A phenylalanine on a loop of our target, bacterial ribulose-phosphate 3-epimerase, is the landmark of this site: both ends of a 67-residue, three-helix minibinder gather around its ring.

Here is the target: MTKKLAPSILDVDFTCLERELRKIESGGADLLHLDIMDGNFVPNISFGPRIVESIKSITSLPLEVHLMVERPENHIKSFINAGGDIIIVHYETSKHLDRLIQNINEAGVKSGIALNPATTLSVIEYLINKIDILLLMTVNPGFGGQKFIPEMITKIEKARKIIDNQKKSISLEVDGGINLDNISKLIKAGAEIIVAGQIISKSANPEMTIKKIKNILN

And here is the starting binder: MENLTPEERRKYELAKEWLRQLAKFNRDMDPKLSPREILERIAEIRKSLGGATFSSEELRAVIAEGR

Structure prediction before any mutation:
Amino acid sequence: MTKKLAPSILDVDFTCLERELRKIESGGADLLHLDIMDGNFVPNISFGPRIVESIKSITSLPLEVHLMVERPENHIKSFINAGGDIIIVHYETSKHLDRLIQNINEAGVKSGIALNPATTLSVIEYLINKIDILLLMTVNPGFGGQKFIPEMITKIEKARKIIDNQKKSISLEVDGGINLDNISKLIKAGAEIIVAGQIISKSANPEMTIKKIKNILN
Amino acid sequence: MENLTPEERRKYELAKEWLRQLAKFNRDMDPKLSPREILERIAEIRKSLGGATFSSEELRAVIAEGR
Repeated sequence: MTKKLAPSILDVDFTCLERELRKIESGGADLLHLDIMDGNFVPNISFGPRIVESIKSITSLPLEVHLMVERPENHIKSFINAGGDIIIVHYETSKHLDRLIQNINEAGVKSGIALNPATTLSVIEYLINKIDILLLMTVNPGFGGQKFIPEMITKIEKARKIIDNQKKSISLEVDGGINLDNISKLIKAGAEIIVAGQIISKSANPEMTIKKIKNILN
Repeated sequence: MENLTPEERRKYELAKEWLRQLAKFNRDMDPKLSPREILERIAEIRKSLGGATFSSEELRAVIAEGR
């Protein structure tokens, strides 16, 4: 089973974005993870489709668009058109999740469902065979850092078993509190795609940090 | 709210302003801007805030607290 590393794009210095992307690519990253968010302080999306399109124009890495927005149905087409290669929507923000997944699949791009830490795996029972990626969030957000939630190891193990029982190939992805000390445990539990945030942004040498992570992944 | 240090509080406020200015740029963006010009404008916004950088975790936290 090939294991993959997905650095978060927002963690890089946009002043030298093209140079930072070359380091990420040379380190052996497999895809880029783009967090798309809205909220009360930003009443509309801050990282919109044209910014994603601009990033697409300067990298050959697949773009994974993580839609953390209130009304994901309003955004799927525009992010696909911007060059999103993978579109991930949250169960918790989607009223008609099966329709959203069908729309992504019909557009010819990969689809995924993200679950927050407290959301039980049972919610995807009838959709798991229709997606390409199951993303498990392993922290809740909080300023000043959030730590990996150890109870998520059991959830990852359960998700691995569910996925292994499907006829379709589905990748298990994890995001939140990932560091050099927990990556091996996450892979042993059944994770296949690791989203790397602060471990990259706080690194003095992103390329070597990515190579180190890739060595742990094999 | 977490027990933020004064430096963390200042960085939190800068992250809020960064996200506000990005959202304004995204809303008001000249449709004729090239991809390179878009990325240059983002870099200019960051420079106007003293060059501060933010992790995706920090930005997620700002968004979550604003909801």

That ring is target F143. Each round makes swaps in the binder's best version so far, which we'll call the parent sequence. Every structure and outcome here is a computed prediction, plausible but untested by experiment.

## Round 1: A23L and S55P

Binder A23, in helix 1, touches target V42 and N44, while loop residue S55 touches target Q198. Introduced together, A23L and S55P are a large setback for predicted binding. The binder sits differently, and neither new residue keeps a steady contact. Leucine's bulk or proline's rigidity could be responsible.

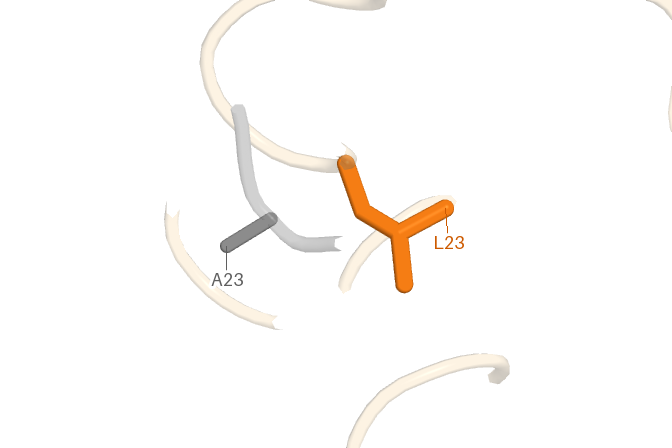
A23L, with the old binder overlaid on the new pose: old side chain gray, new orange, and no target residues (otherwise blue) near enough to draw. Throughout, dashed lines are the polar contacts of just the one model drawn; some don't hold up in repeat predictions, and the text doesn't count them.

## Round 2: S56Y and R67Q

Binder S56, in helix 3, hydrogen-bonds to target D11, and terminal R67 makes salt bridges with target D38 and E70. Put simply, S56Y with R67Q is predicted to make the binder stick far less tightly. No reliable pose emerges, perhaps because tyrosine is too large or glutamine lacks the charge.

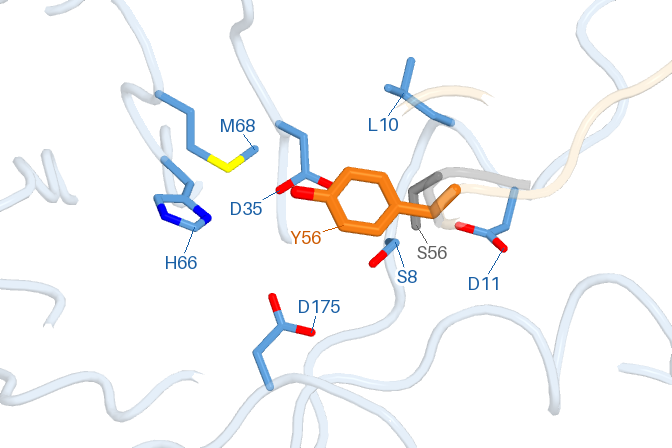
S56Y, overlaid on the earlier pose, near target L10, D11 and D35.

## Round 3: E2Q and R36I

Binder loop residue E2 has no lasting target contact; R36, in helix 2, pairs with target E18. It would seem that E2Q with R36I leaves predicted affinity much lower. The binder's placement becomes uncertain, and the lost salt bridge is the likelier suspect.

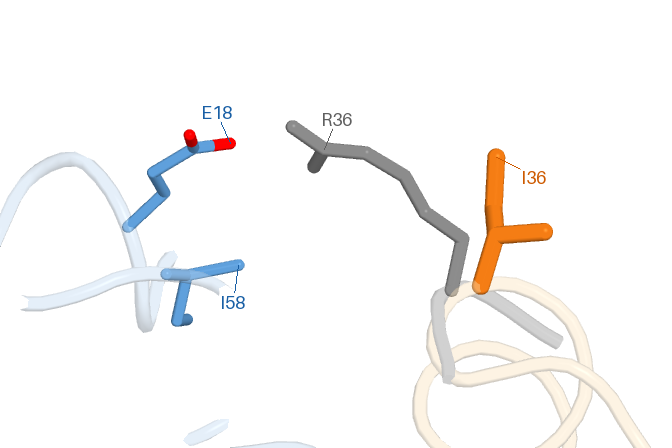
R36I, overlaid on the earlier pose, near target E18 and I58.

## Round 4: E2Y and R60L

Now E2Y accompanies R60L, which replaces a helix 3 arginine salt-bridged to target D35 and D175. In the model, this variant engages the target about as strongly as the parent sequence, which we keep. Y2 stays out of contact, while leucine retains target M37 and M68 and adds P141. Hydrophobic packing may offset the lost charge pairing.

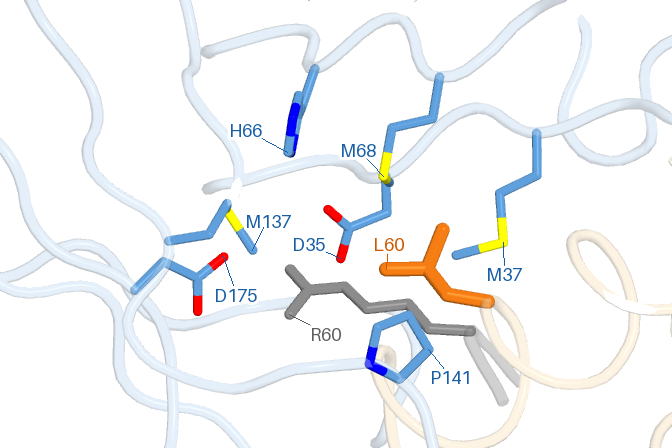
R60L among target D35, M37, M68, P141 and D175.

## Round 5: I38L and T53S

Binder I38, in helix 2, rests against target R50, I51 and S54; loop residue T53 has no regular partner. Here's what I38L with T53S does: it sharply lowers predicted affinity. There is no convincing pose. Side-chain branching may matter, though we can't separate the swaps.

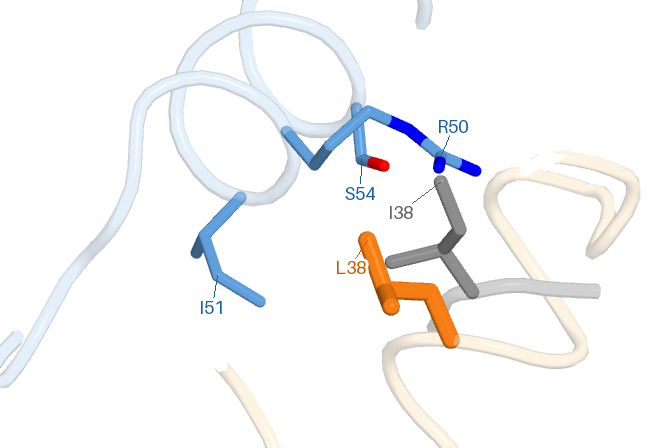
I38L beside target R50, I51 and S54.

## Round 6: L33S and I63W

The backbone of binder loop residue L33 hydrogen-bonds to target R50, and I63, in helix 3, meets target M37 and D38. L33S and I63W together are a major setback for modelled binding. The binder finds no dependable position, possibly because tryptophan overfills that space.

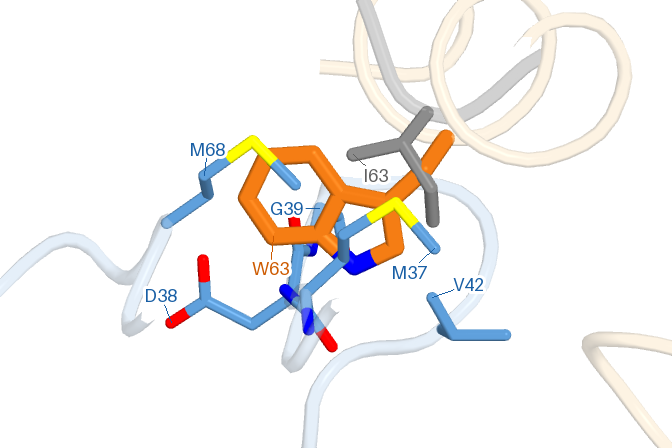
I63W, overlaid on the earlier pose, near target M37, D38 and M68.

## Round 7: V62I

Binder V62, in helix 3, leans on target F143. Put simply, V62I is predicted to make the binder stick more tightly, so we carry it forward. Isoleucine's extra carbon apparently helps it reach target F41, its new partner. Elsewhere, binder W18, R20 and R46 pick up target F14, F41 and T15, respectively.

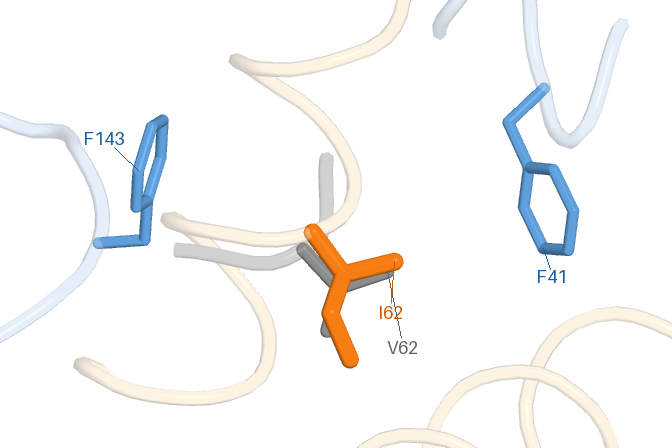
V62I with target F41 and F143.

## Round 8: R27W and F54V

Binder R27, in helix 1, contacts target N44, while loop residue F54 grazes target L10 and D11. R27W with F54V seems to leave computed affinity far lower. No trustworthy pose remains, and those modest contacts don't explain why.

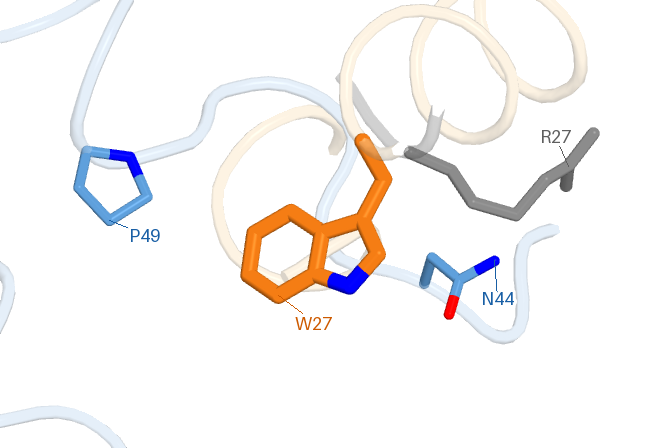
R27W, overlaid on the earlier pose, near target N44 and P49.

## Round 9: N26D and T53R

Binder N26, in helix 1, hydrogen-bonds to the target backbone at I45 and G48; loop residue T53 now touches target D13. The N26D and T53R variant is predicted to engage more strongly, and becomes the parent sequence. Aspartate keeps the G48 bond and settles against target F47 and I51. Arginine reaches target S201 and bonds to the backbone of target D11. Either swap could supply the gain.

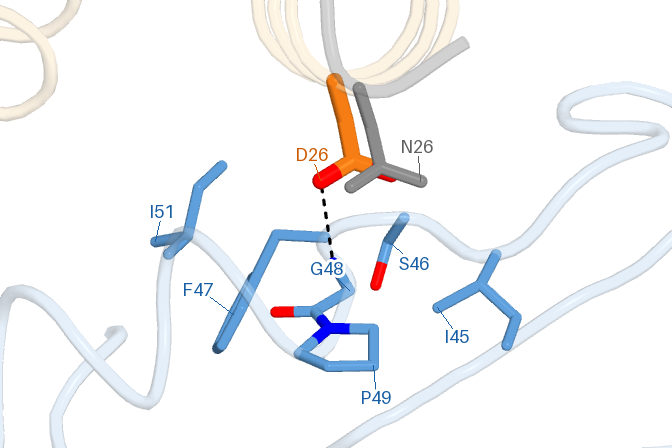
N26D beside target I45, F47, G48 and I51.

## Round 10: D26K and P35L

D26K replaces that new aspartate by target G48, and P35L replaces a helix 2 proline touching target S54. Here's what the pair does: it greatly lowers expected affinity. The pose becomes unreliable. Lysine may fit poorly where short side chains hydrogen-bond, or proline may help shape the helix's start.

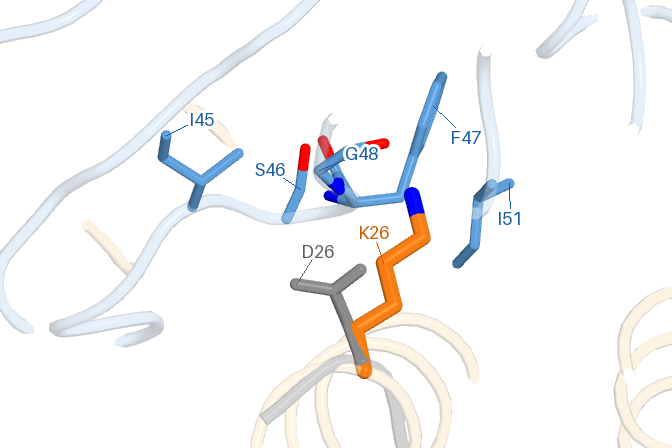
D26K, overlaid on the earlier pose, near target F47, G48 and I51.

## Round 11: R20W and I63V

Binder R20, in helix 1, lies against target F41, and I63 against target M37. Introduced together, R20W and I63V improve predicted binding, and both join the parent sequence. Tryptophan covers target V42 and P43, valine touches target M37 and D38, and binder A23 and R27 also gain target P43. A broad ring plausibly suits that nonpolar patch, though the smaller valine may contribute.

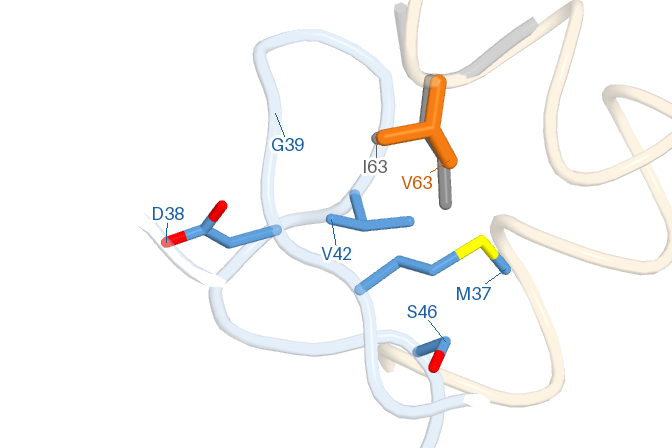
I63V near target M37, D38 and V42.

## Round 12: L39P and A61Q

Binder L39, in helix 2, meets target S54 and I58; A61, in helix 3, nestles against target G142 and F143. Put simply, L39P with A61Q makes the modelled binder stick far less tightly. It can't be placed with confidence. Proline may disrupt the helix, or glutamine may crowd the target loop.

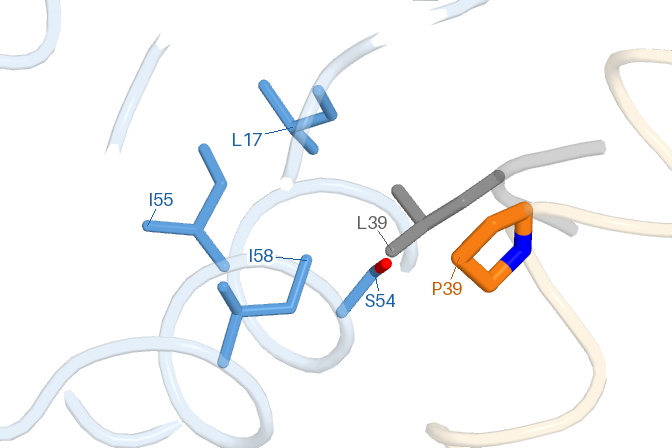
L39P with target L17, S54 and I58.

## Round 13: L33I and A61R

Binder L33 still offers its backbone to target R50, and A61 sits against the target's F143 loop. It would seem that L33I with A61R leaves predicted affinity much lower. The backbone bond survives and arginine adds target P141, but binder L4, W18 and D26 lose target F143, F14 and F47, respectively. Bulk at 61 may shift the binder.

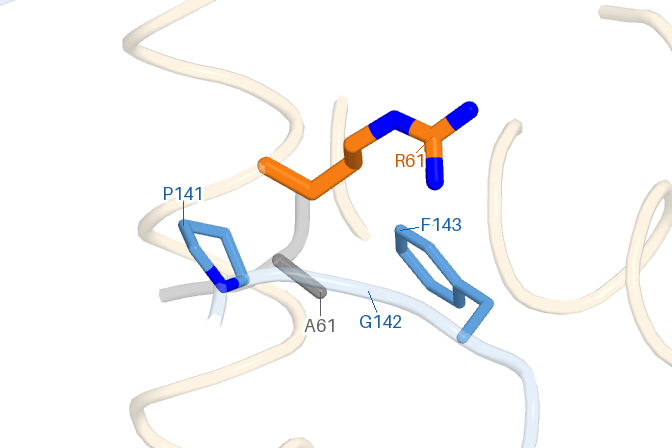
A61R against target P141, G142 and F143.

## Round 14: R53I

Binder loop residue R53 currently touches target S201. The R53I variant is predicted to engage less strongly than the parent sequence. Isoleucine keeps that contact and adds target D13, while binder E57 comes near the similarly negative target D175. A positive side chain probably suits these acidic surroundings better.

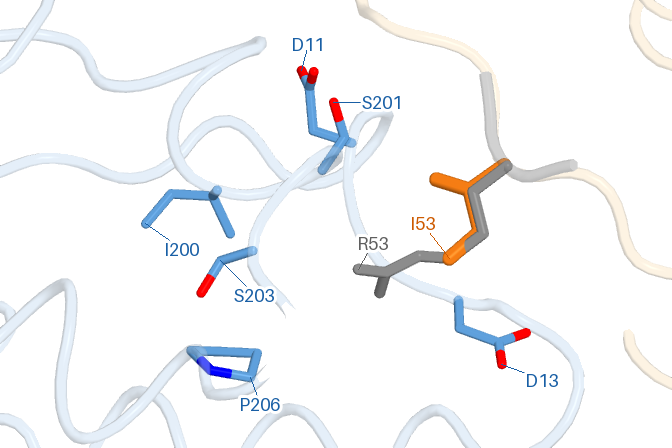
R53I near target D11, D13 and S201.

## Round 15: E65F

Binder E65, in helix 3, only brushes target F41. Here's what E65F does: it lowers predicted affinity steeply. The ring gets no better hold on F41, and binder L4, A23 and M29 lose contacts elsewhere. The local contacts don't explain so large a drop.

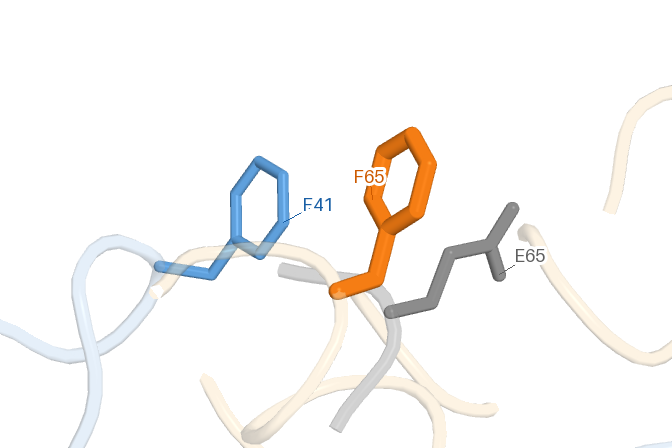
E65F beside target F41.

## Round 16: E58T

Binder E58, in helix 3, rests on target F143. E58T is a roughly neutral change for predicted binding, and the parent sequence stays. Threonine just skims target Q146, while binder R53 gains a salt bridge with target E20, perhaps compensating for reduced packing around F143.

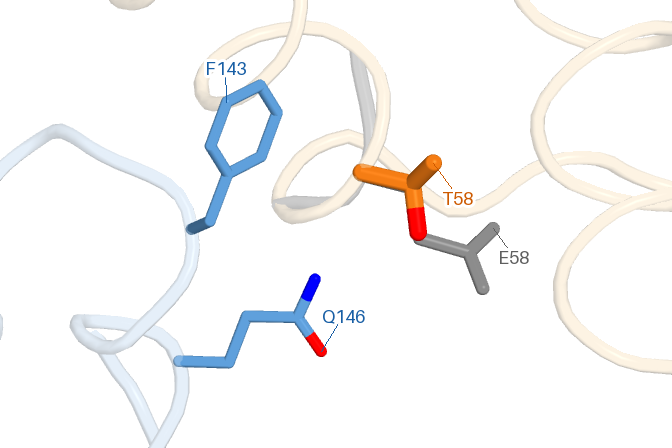
E58T with target F143 and Q146.

## Round 17: F54Y and E65L

Binder F54 lightly touches target L10, D11 and S201, as E65 does target F41. Put simply, F54Y with E65L is expected to make the binder stick far less tightly. Neither new residue holds a contact, and binder L4 and W20 lose their packing. A hydrophobic residue at 65 may again be unwelcome, but tyrosine could share the blame.

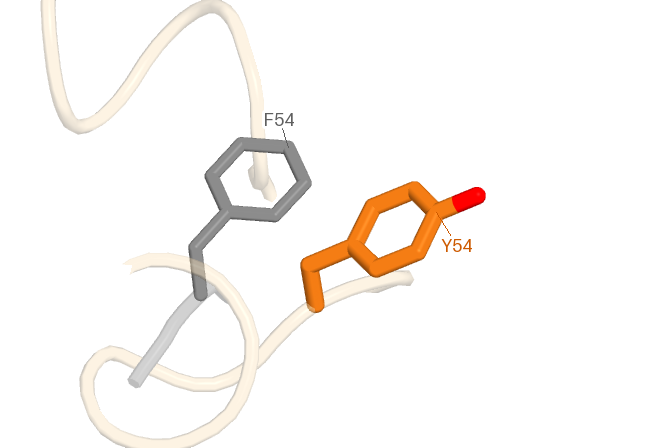
F54Y, with the old binder overlaid on the new pose and no target residue near enough to draw.

## What this target wants

Our best design carries R20W, N26D, T53R, V62I and I63V, and is predicted to bind far better than the start: MENLTPEERRKYELAKEWLWQLAKFDRDMDPKLSPREILERIAEIRKSLGGARFSSEELRAIVAEGR

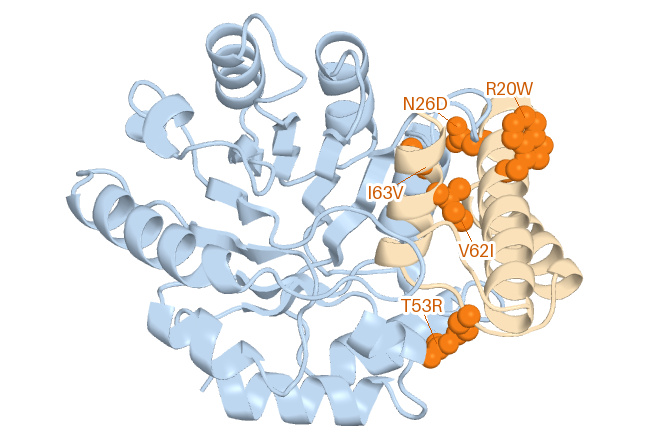
The final complex, with the target pale blue, the binder pale orange and the changed side chains as orange spheres.

The predictions favor hydrophobic cover for the target's loops: binder I62 against target F41 and F143, and binder W18 against target F14. They also favor two pairs whose members we can't credit separately. One is a broad ring at binder position 20 with a compact valine at 63. The other is a short hydrogen-bonding aspartate at 26 with arginine at 53, where isoleucine fares worse.

Around these, the favored designs keep nonpolar I38 and L39 on the target's helix, along with polar links from binder S56 and R67 to target D11 and D38. Binder positions 58 and 60 look more forgiving.

What should we avoid? The predictions argue against phenylalanine at binder position 65. Less certainly, because those swaps come in pairs, they discourage bulk at 23, 56, 61 and 63, the loss of R36, and proline in the middle of helix 2.